The target is an Rhs family protein from Pseudomonadota: MDGGYNLYQYNLNPIRWIDVTGLAGCTLIKADAVDHDYLLRLKRSEYPETFGHIQDAINGGQPYIVTIQRDAAKLNRKTSLKDVKTMKLKDRDEWPMAMFNEGGSGASVRHIGPSDNRGAGSSIGNVLSGPPNGTKIKVEVF

The starting design is a 91-residue minibinder: DKLEKKIKEFEKKYKELKKLVEKLDDDFSKFFKKLIEFSELFLAIAGYSEEVQDLFKELGYAGNKEEAKKIFKKILKIMKKNFDEAVKELE

Backbone model:
Amino acid sequence: MDGGYNLYQYNLNPIRWIDVTGLAGCTLIKADAVDHDYLLRLKRSEYPETFGHIQDAINGGQPYIVTIQRDAAKLNRKTSLKDVKTMKLKDRDEWPMAMFNEGGSGASVRHIGPSDNRGAGSSIGNVLSGPPNGTKIKVEVF
Amino acid sequence: DKLEKKIKEFEKKYKELKKLVEKLDDDFSKFFKKLIEFSELFLAIAGYSEEVQDLFKELGYAGNKEEAKKIFKKILKIMKKNFDEAVKELE
Repeated sequence: MDGGYNLYQYNLNPIRWIDVTGLAGCTLIKADAVDHDYLLRLKRSEYPETFGHIQDAINGGQPYIVTIQRDAAKLNRKTSLKDVKTMKLKDRDEWPMAMFNEGGSGASVRHIGPSDNRGAGSSIGNVLSGPPNGTKIKVEVF
Repeated sequence: DKLEKKIKEFEKKYKELKKLVEKLDDDFSKFFKKLIEFSELFLAIAGYSEEVQDLFKELGYAGNKEEAKKIFKKILKIMKKNFDEAVKELE
């Protein structure tokens, strides 16, 4: 029933700095799949602008299976935003996010209201704080 | 007027958040919600700051609570700095 992945879950000691019940809208589910380790489910109604952007980006051809690589995040963010100007009272949202290998050059960028974007980004980051770099995440917006 | 009320509100909320960030336990959710609301007030007074946006993105990349707490403190510090500069420009 459960494959050999229970050993990886047993060795994980996730330290979550925000209780996921207090940041509704993001659920991380351990997967028994060949091409991803976890399913990340994003409730669109909780952060409609950011999760709407993620859905639109995936529908437009951006990756929906992404790989955690926190060490590349600063470079990926600079690369993805290089030619996208700031707008007053907006954050620049990226999909894939800069914390993923698939981020950076060619990422979809959208100007989004700061409360939505900062809440969504931090909620995703919080539920992903346990899994190490190299972890593959399949992302679904619902 | 309305701006003066927002400035007083900012100073009150800043003091509250500064105390809370030092006493955070394993669940930061209430602090984070207050910080998001505070960021809207910050934008209304001090305007857009790329440095603050970058710090909020760094918060999403934090891998543990110790990193997140350090970033919370830095966000508050930079917001206060930019707020003080914006208020000085009104004088």

The site on the target takes in a helical stretch from P114 to S129, a helical face bearing R70, A73 and R77, a charged strand from D91 to E94, and nearby loops. The binder meets it mainly with its second and third helices. Every structure and binding effect here is a model's educated guess, with no measurement behind it.

Each design is compared with the parent, the best design so far. Swapped positions belong to the binder, and the residues they touch belong to the target.

Problem: I36, on the second helix, rests against R118 and G119. Does I to Y at position 36 make a better predicted binder?

Solution: No, a worse one, and the model cannot place it reliably. Tyrosine may be too bulky so close to the target's backbone.

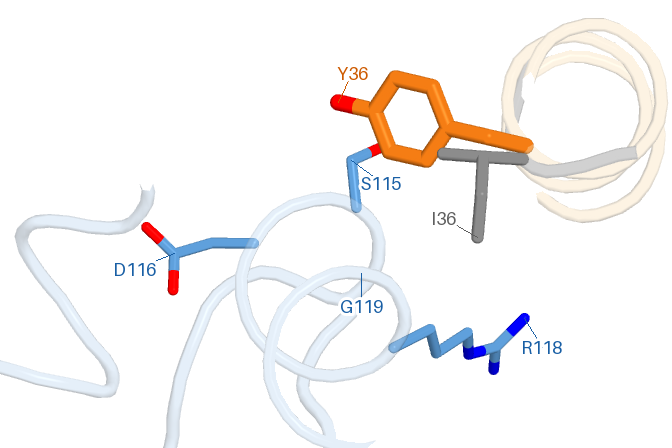
I to Y at position 36, overlaid on the parent's pose near R118 and G119, with the old side chain gray, the new one orange and target residues blue. Each close-up shows one of several predicted models, with close polar atoms joined by dashes; the text goes by what most predictions agree on, which may be fewer bonds.

Problem: L43 touches P114. K57 lies against the like-charged R77, forms a salt bridge with D93 and hydrogen-bonds to N117. How do L to I at position 43 and K to Y at position 57 affect the computed favourability of binding?

Solution: It falls steeply, leaving the pose uncertain. Losing lysine's charge is a plausible cause, though the swaps are not tested separately.

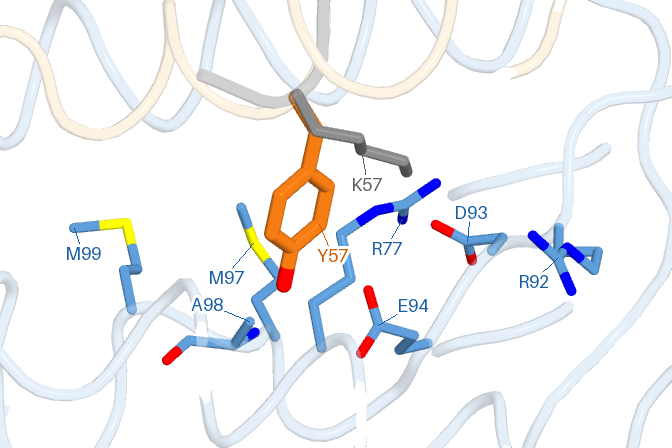
K to Y at position 57, overlaid on the parent's pose near R77 and D93.

Problem: Take K to Q at position 57 alone, beside R77, D93 and N117. Is predicted binding stronger or weaker?

Solution: Weaker, with no dependable pose. Like tyrosine, glutamine cannot pair its charge with D93, which suggests lysine earns its place despite the nearby arginine.

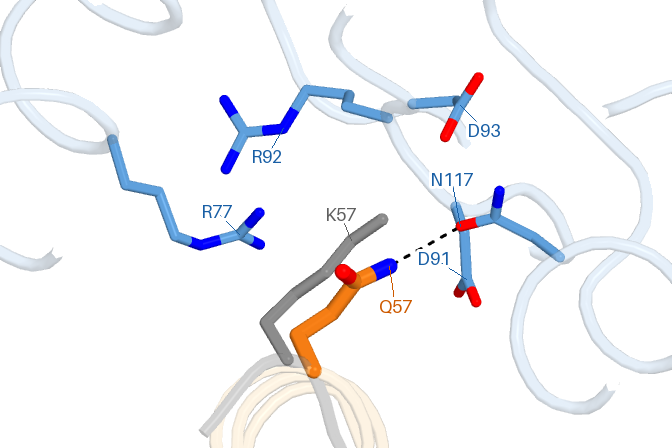
K to Q at position 57, near R77, D93 and N117.

Problem: E50 pairs with R92, G60 grazes M99 and the helix around S122, Y61 covers A73, A98 and M99, and F72 has no regular contact. Do E to Q at position 50, G to P at 60, Y to F at 61 and F to Y at 72 improve the modelled binder?

Solution: No, it is far worse and cannot be placed confidently. A proline inside the third helix and a neutralized salt bridge are both suspects.

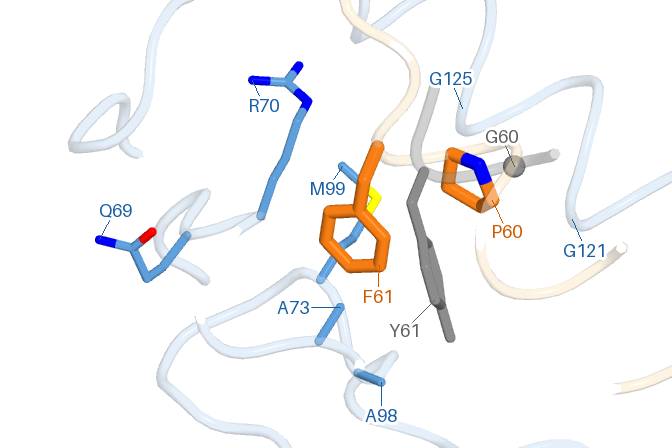
Y to F at position 61 and G to P at 60, overlaid on the parent's pose near A73, A98 and M99.

Problem: L59 brushes S122, while K65 makes no lasting contact. What do L to N at position 59 and K to I at 65 do to the predicted favourability of binding?

Solution: It goes down, and the pose is unclear. These sparse contacts don't explain it; the leucine may support the binder's own fold.

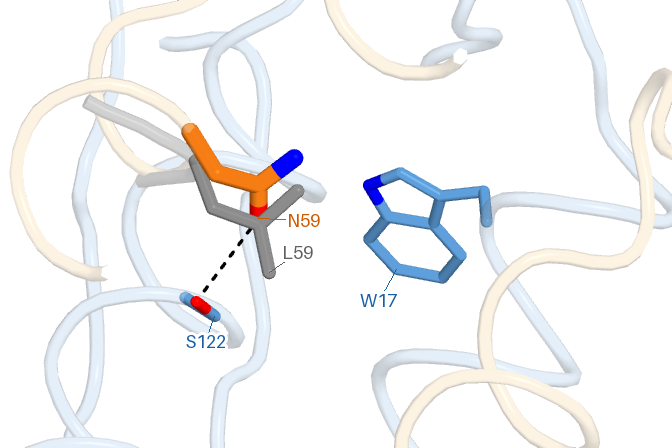
L to N at position 59, near W17 and S122.

Problem: F28 has no steady partner, S29 skims G22, L43 touches P114 and E50 pairs with R92. With F to I at position 28, S to Q at 29, L to F at 43 and E to F at 50, is computed binding stronger or weaker?

Solution: Much weaker, with no trustworthy placement. The R92 salt bridge is again impossible, but any of the four swaps could contribute.

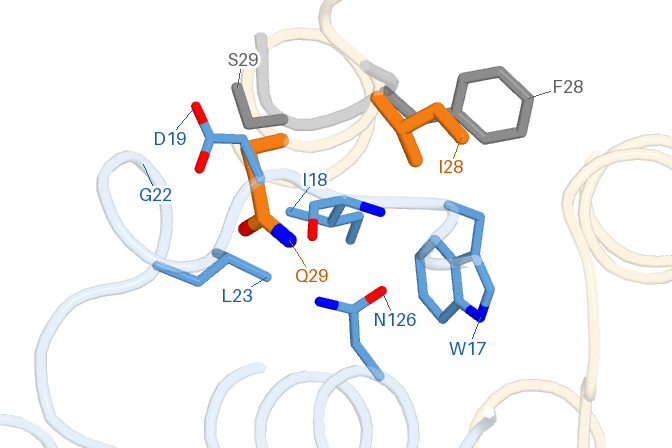
S to Q at position 29 and F to I at 28, overlaid on the parent's pose near G22 and L23.

Problem: D26 is a loop residue with no regular contact, and Y61 lies on A73, A98 and M99. Do D to S at position 26 and Y to W at 61 make a better predicted binder?

Solution: No, a far worse one, of uncertain pose. Tryptophan may overfill the patch, or the loop may need its aspartate.

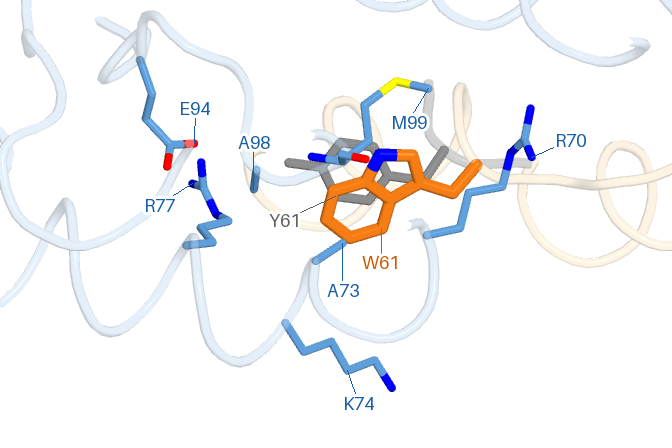
Y to W at position 61, overlaid on the parent's pose near A73, A98 and M99.

Problem: F32 rests on L23, G119 and S122. S39 grazes R118, E58 grazes K74, and F28 holds no contact. How does modelled binding respond to F to I at both positions 28 and 32, S to K at 39 and E to A at 58?

Solution: It becomes far less favourable, and the model settles on no pose. One possible cause is repulsion between the new lysine and the target's R118.

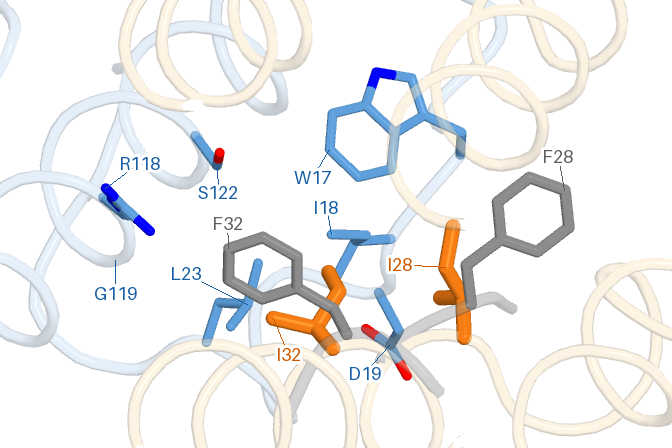
F to I at positions 32 and 28, overlaid on the parent's pose near L23, G119 and S122.

Problem: Q53 leans on D91 and F56 on R118, while E58 skims K74 and D26 has no steady partner. With D to K at position 26, Q to R at 53, F to N at 56 and E to P at 58, is predicted binding stronger or weaker?

Solution: Far weaker, with no reliable pose. This design brings positive charge toward an arginine-rich surface, removes an aromatic contact and puts proline in a helix, each a possible cost.

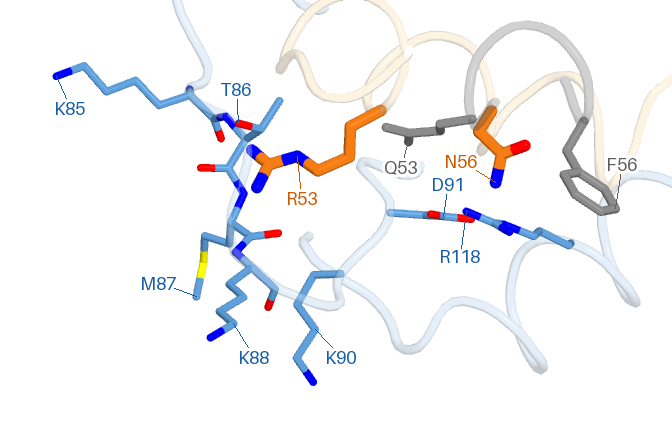
Q to R at position 53 and F to N at 56, overlaid on the parent's pose near D91 and R118.

Problem: I36 touches R118 and G119, V52 brushes R118, L59 brushes S122, and K65 has no regular contact. Do I to T at position 36, V to P at 52, L to R at 59 and K to V at 65 improve the computed binder?

Solution: No, it is much worse and its placement is doubtful. Proline and the loss of nonpolar side chains could unsettle both contacting helices.

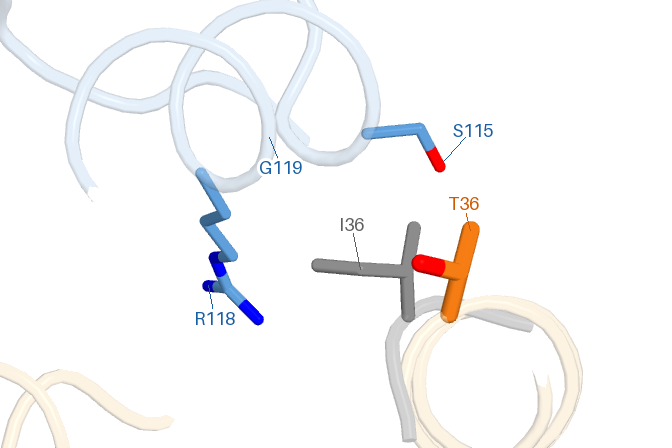
I to T at position 36, overlaid on the parent's pose near S115, R118 and G119.

Problem: E50 pairs with R92, and the loop residue N64 has no steady contact. How do E to Q at position 50 and N to Q at 64 affect the predicted favourability of binding?

Solution: It drops sharply, with no convincing pose. Every design lacking E50 has fared badly, which points to its charge, although it is never swapped alone.

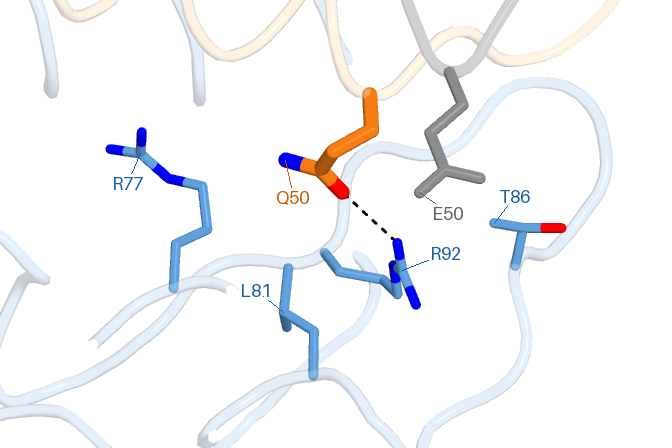
E to Q at position 50, near R77 and R92.

Problem: A62, in a loop, just reaches G125 and S129. With A to I at position 62, is modelled binding stronger or weaker?

Solution: Neither; it is about equal, so the parent stays. The isoleucine grazes W17, and the binder's E58 gains a salt bridge with K74. This edge of the interface appears to have room to spare.

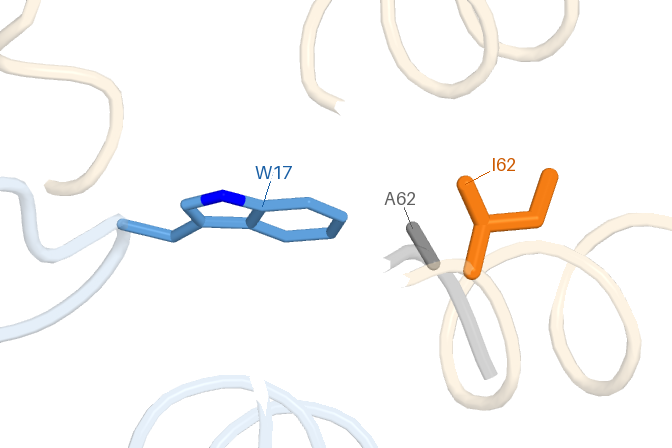
A to I at position 62, near W17.

Problem: Y48 brushes M87 and K90, Q53 leans on D91, and neither D27 nor F28 holds a contact. Do D to H at position 27, F to Y at 28, Y to L at 48 and Q to N at 53 make a better predicted binder?

Solution: No, a far worse one that the model cannot position. The smaller side chains at 48 and 53 may fall short of the target.

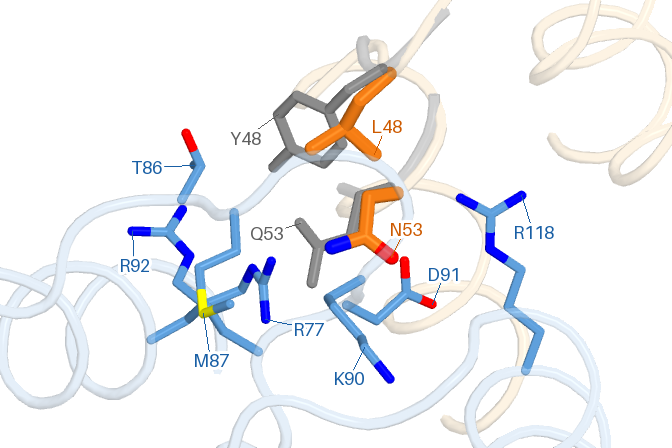
Y to L at position 48 and Q to N at 53, overlaid on the parent's pose near K90 and D91.

Problem: F32 touches L23, G119 and S122, D54 pairs with R77, F56 lies on R118, and E58 grazes K74. What happens to computed binding with F to M at position 32, D to P at 54, F to L at 56 and E to K at 58?

Solution: It becomes much less favourable, and the pose is unresolved. Proline at 54 is a likely culprit, removing a salt bridge while straining the helix.

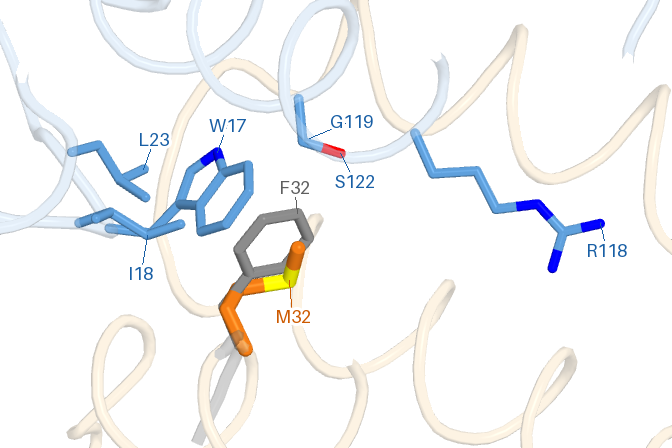
F to M at position 32, overlaid on the parent's pose near L23, G119 and S122.

Problem: Q53, on the third helix, rests against D91. With Q to E at position 53, is predicted binding stronger or weaker?

Solution: Much stronger, and this becomes the parent. E53 forms salt bridges with both R77 and R92 and hydrogen-bonds to the R92 backbone, while still touching D91. Elsewhere, the binder's E50 gains contact with T86 and its K57 loses the D93 salt bridge. Glutamate adds charge with little change in shape, and two arginines apparently outweigh repulsion from D91.

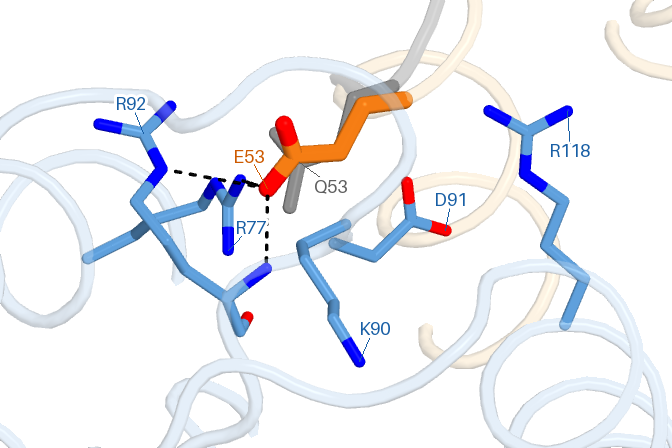
Q to E at position 53, near R77, D91 and R92.

Problem: In this parent, F32 touches L23, G119 and S122, L43 touches P114, Y48 rests on T86 and K88, and G63 skims R70, S129 and G130. Do F to I at position 32, L to I at 43, Y to W at 48 and G to S at 63 improve the modelled binder?

Solution: Yes, and all four carry forward. W48 lies across T86, L89 and K90, hydrogen-bonding to D91 and the K90 backbone. I32 keeps only S122, I43 keeps P114, S63 meets R70, and the binder's F28 reaches N126. Tryptophan's broad ring and hydrogen-bond donor plausibly suit this loop, but no swap can be credited alone.

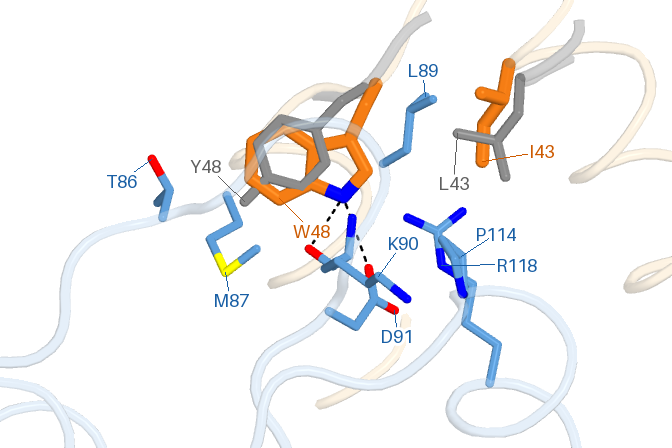
Y to W at position 48 and L to I at 43, near K90, D91 and P114.

Problem: I32 touches S122, and E40 lies against S115 and hydrogen-bonds to it. How do I to A at position 32 and E to I at 40 affect the predicted favourability of binding?

Solution: It goes up, giving a new parent. I40 covers P114 and S115, while A32 only grazes L23. The binder's K33 gains G22, its F28 loses N126, and its I36 loses S115 and G119. Nonpolar contact with the proline may be worth more than the hydrogen bond, or the small alanine may let the helix settle.

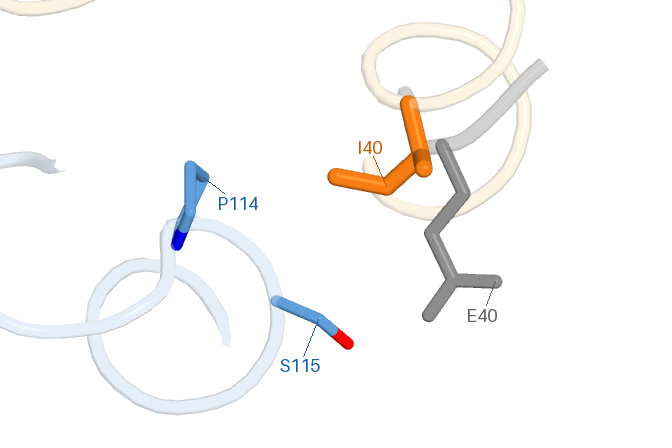
E to I at position 40, near P114 and S115.

Problem: E9, on the first helix, has no regular contact, and S63 touches R70. With E to I at position 9 and S to G at 63, is computed binding stronger or weaker?

Solution: About equal, and neither swap is kept. I9 also has no partner, and G63 merely skims R70, S129 and G130. The serine's contact seems to matter little.

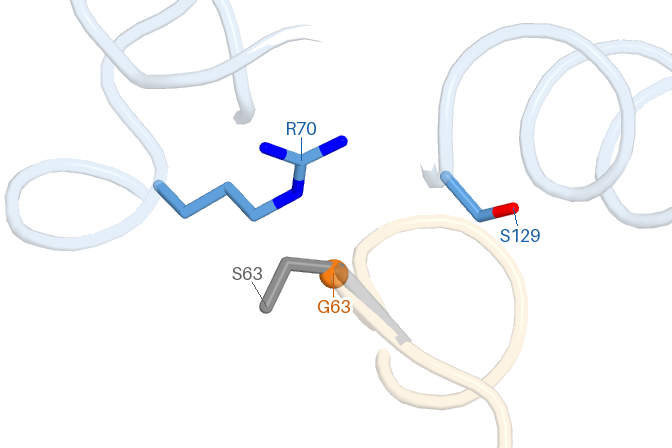
S to G at position 63, near R70 and S129, with the parent overlaid on the new pose.

Problem: E53 bridges R77 and R92, D54 pairs with R77, A62 brushes R70, G125 and S129, and F28 has no steady partner. Do F to Y at position 28, E to P at 53, D to S at 54 and A to G at 62 make a better predicted binder?

Solution: No, a far worse one, and the pose shifts. P53 only grazes D91 and R118, S54 barely reaches R77, and G62 makes glancing contacts. Y28 gains N126 and K57 regains D93, but the binder's I43 leaves P114, K33 leaves G22, and W48 trades T86 for K88. Losing three salt bridges and putting proline in the helix probably accounts for much of the decline.

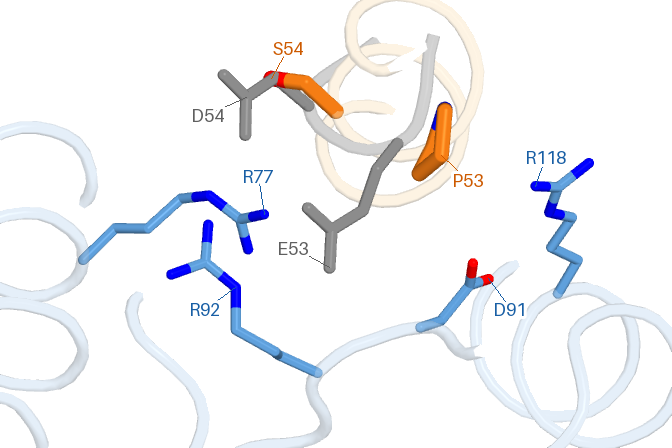
E to P at position 53 and D to S at 54, near R77 and R92.

The best design has a confidently modelled interface and is predicted to bind far better than the start. It carries A32, I40, I43, W48, E53 and S63: DKLEKKIKEFEKKYKELKKLVEKLDDDFSKFAKKLIEFSILFIAIAGWSEEVEDLFKELGYASNKEEAKKIFKKILKIMKKNFDEAVKELE

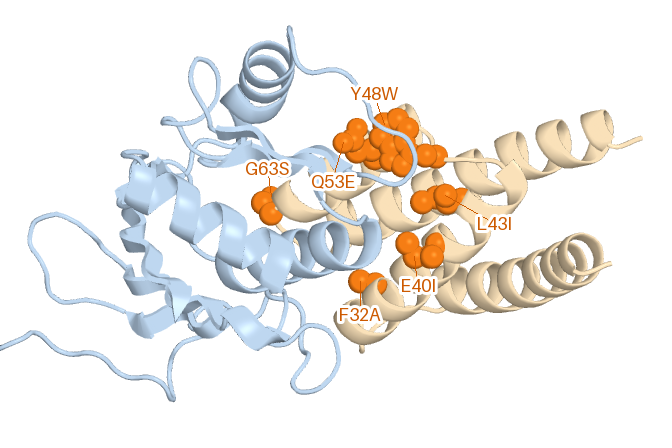
The final complex, with the target pale blue, the binder pale orange and side chains that differ from the start as orange spheres.

Above all, the predictions favor acidic side chains facing the target's R77 and R92. The binder supplies E50, E53 and D54, with the clearest evidence for glutamate at 53. Nearby, lysine at 57 hydrogen-bonds to N117 and the R92 backbone, and fares better than glutamine.

Around those charges, the favored design sets tryptophan at 48 against the target's T86 to D91, isoleucines at 40 and 43 on P114, I36 and F56 on R118, and Y61 over A73, A98 and M99. Position 32 can be small, and 62 and 63 show some tolerance. The predictions argue against tyrosine at 36 and, from designs with several swaps, against removing the acids, adding positive charge near the target's arginines, or putting proline in the third helix.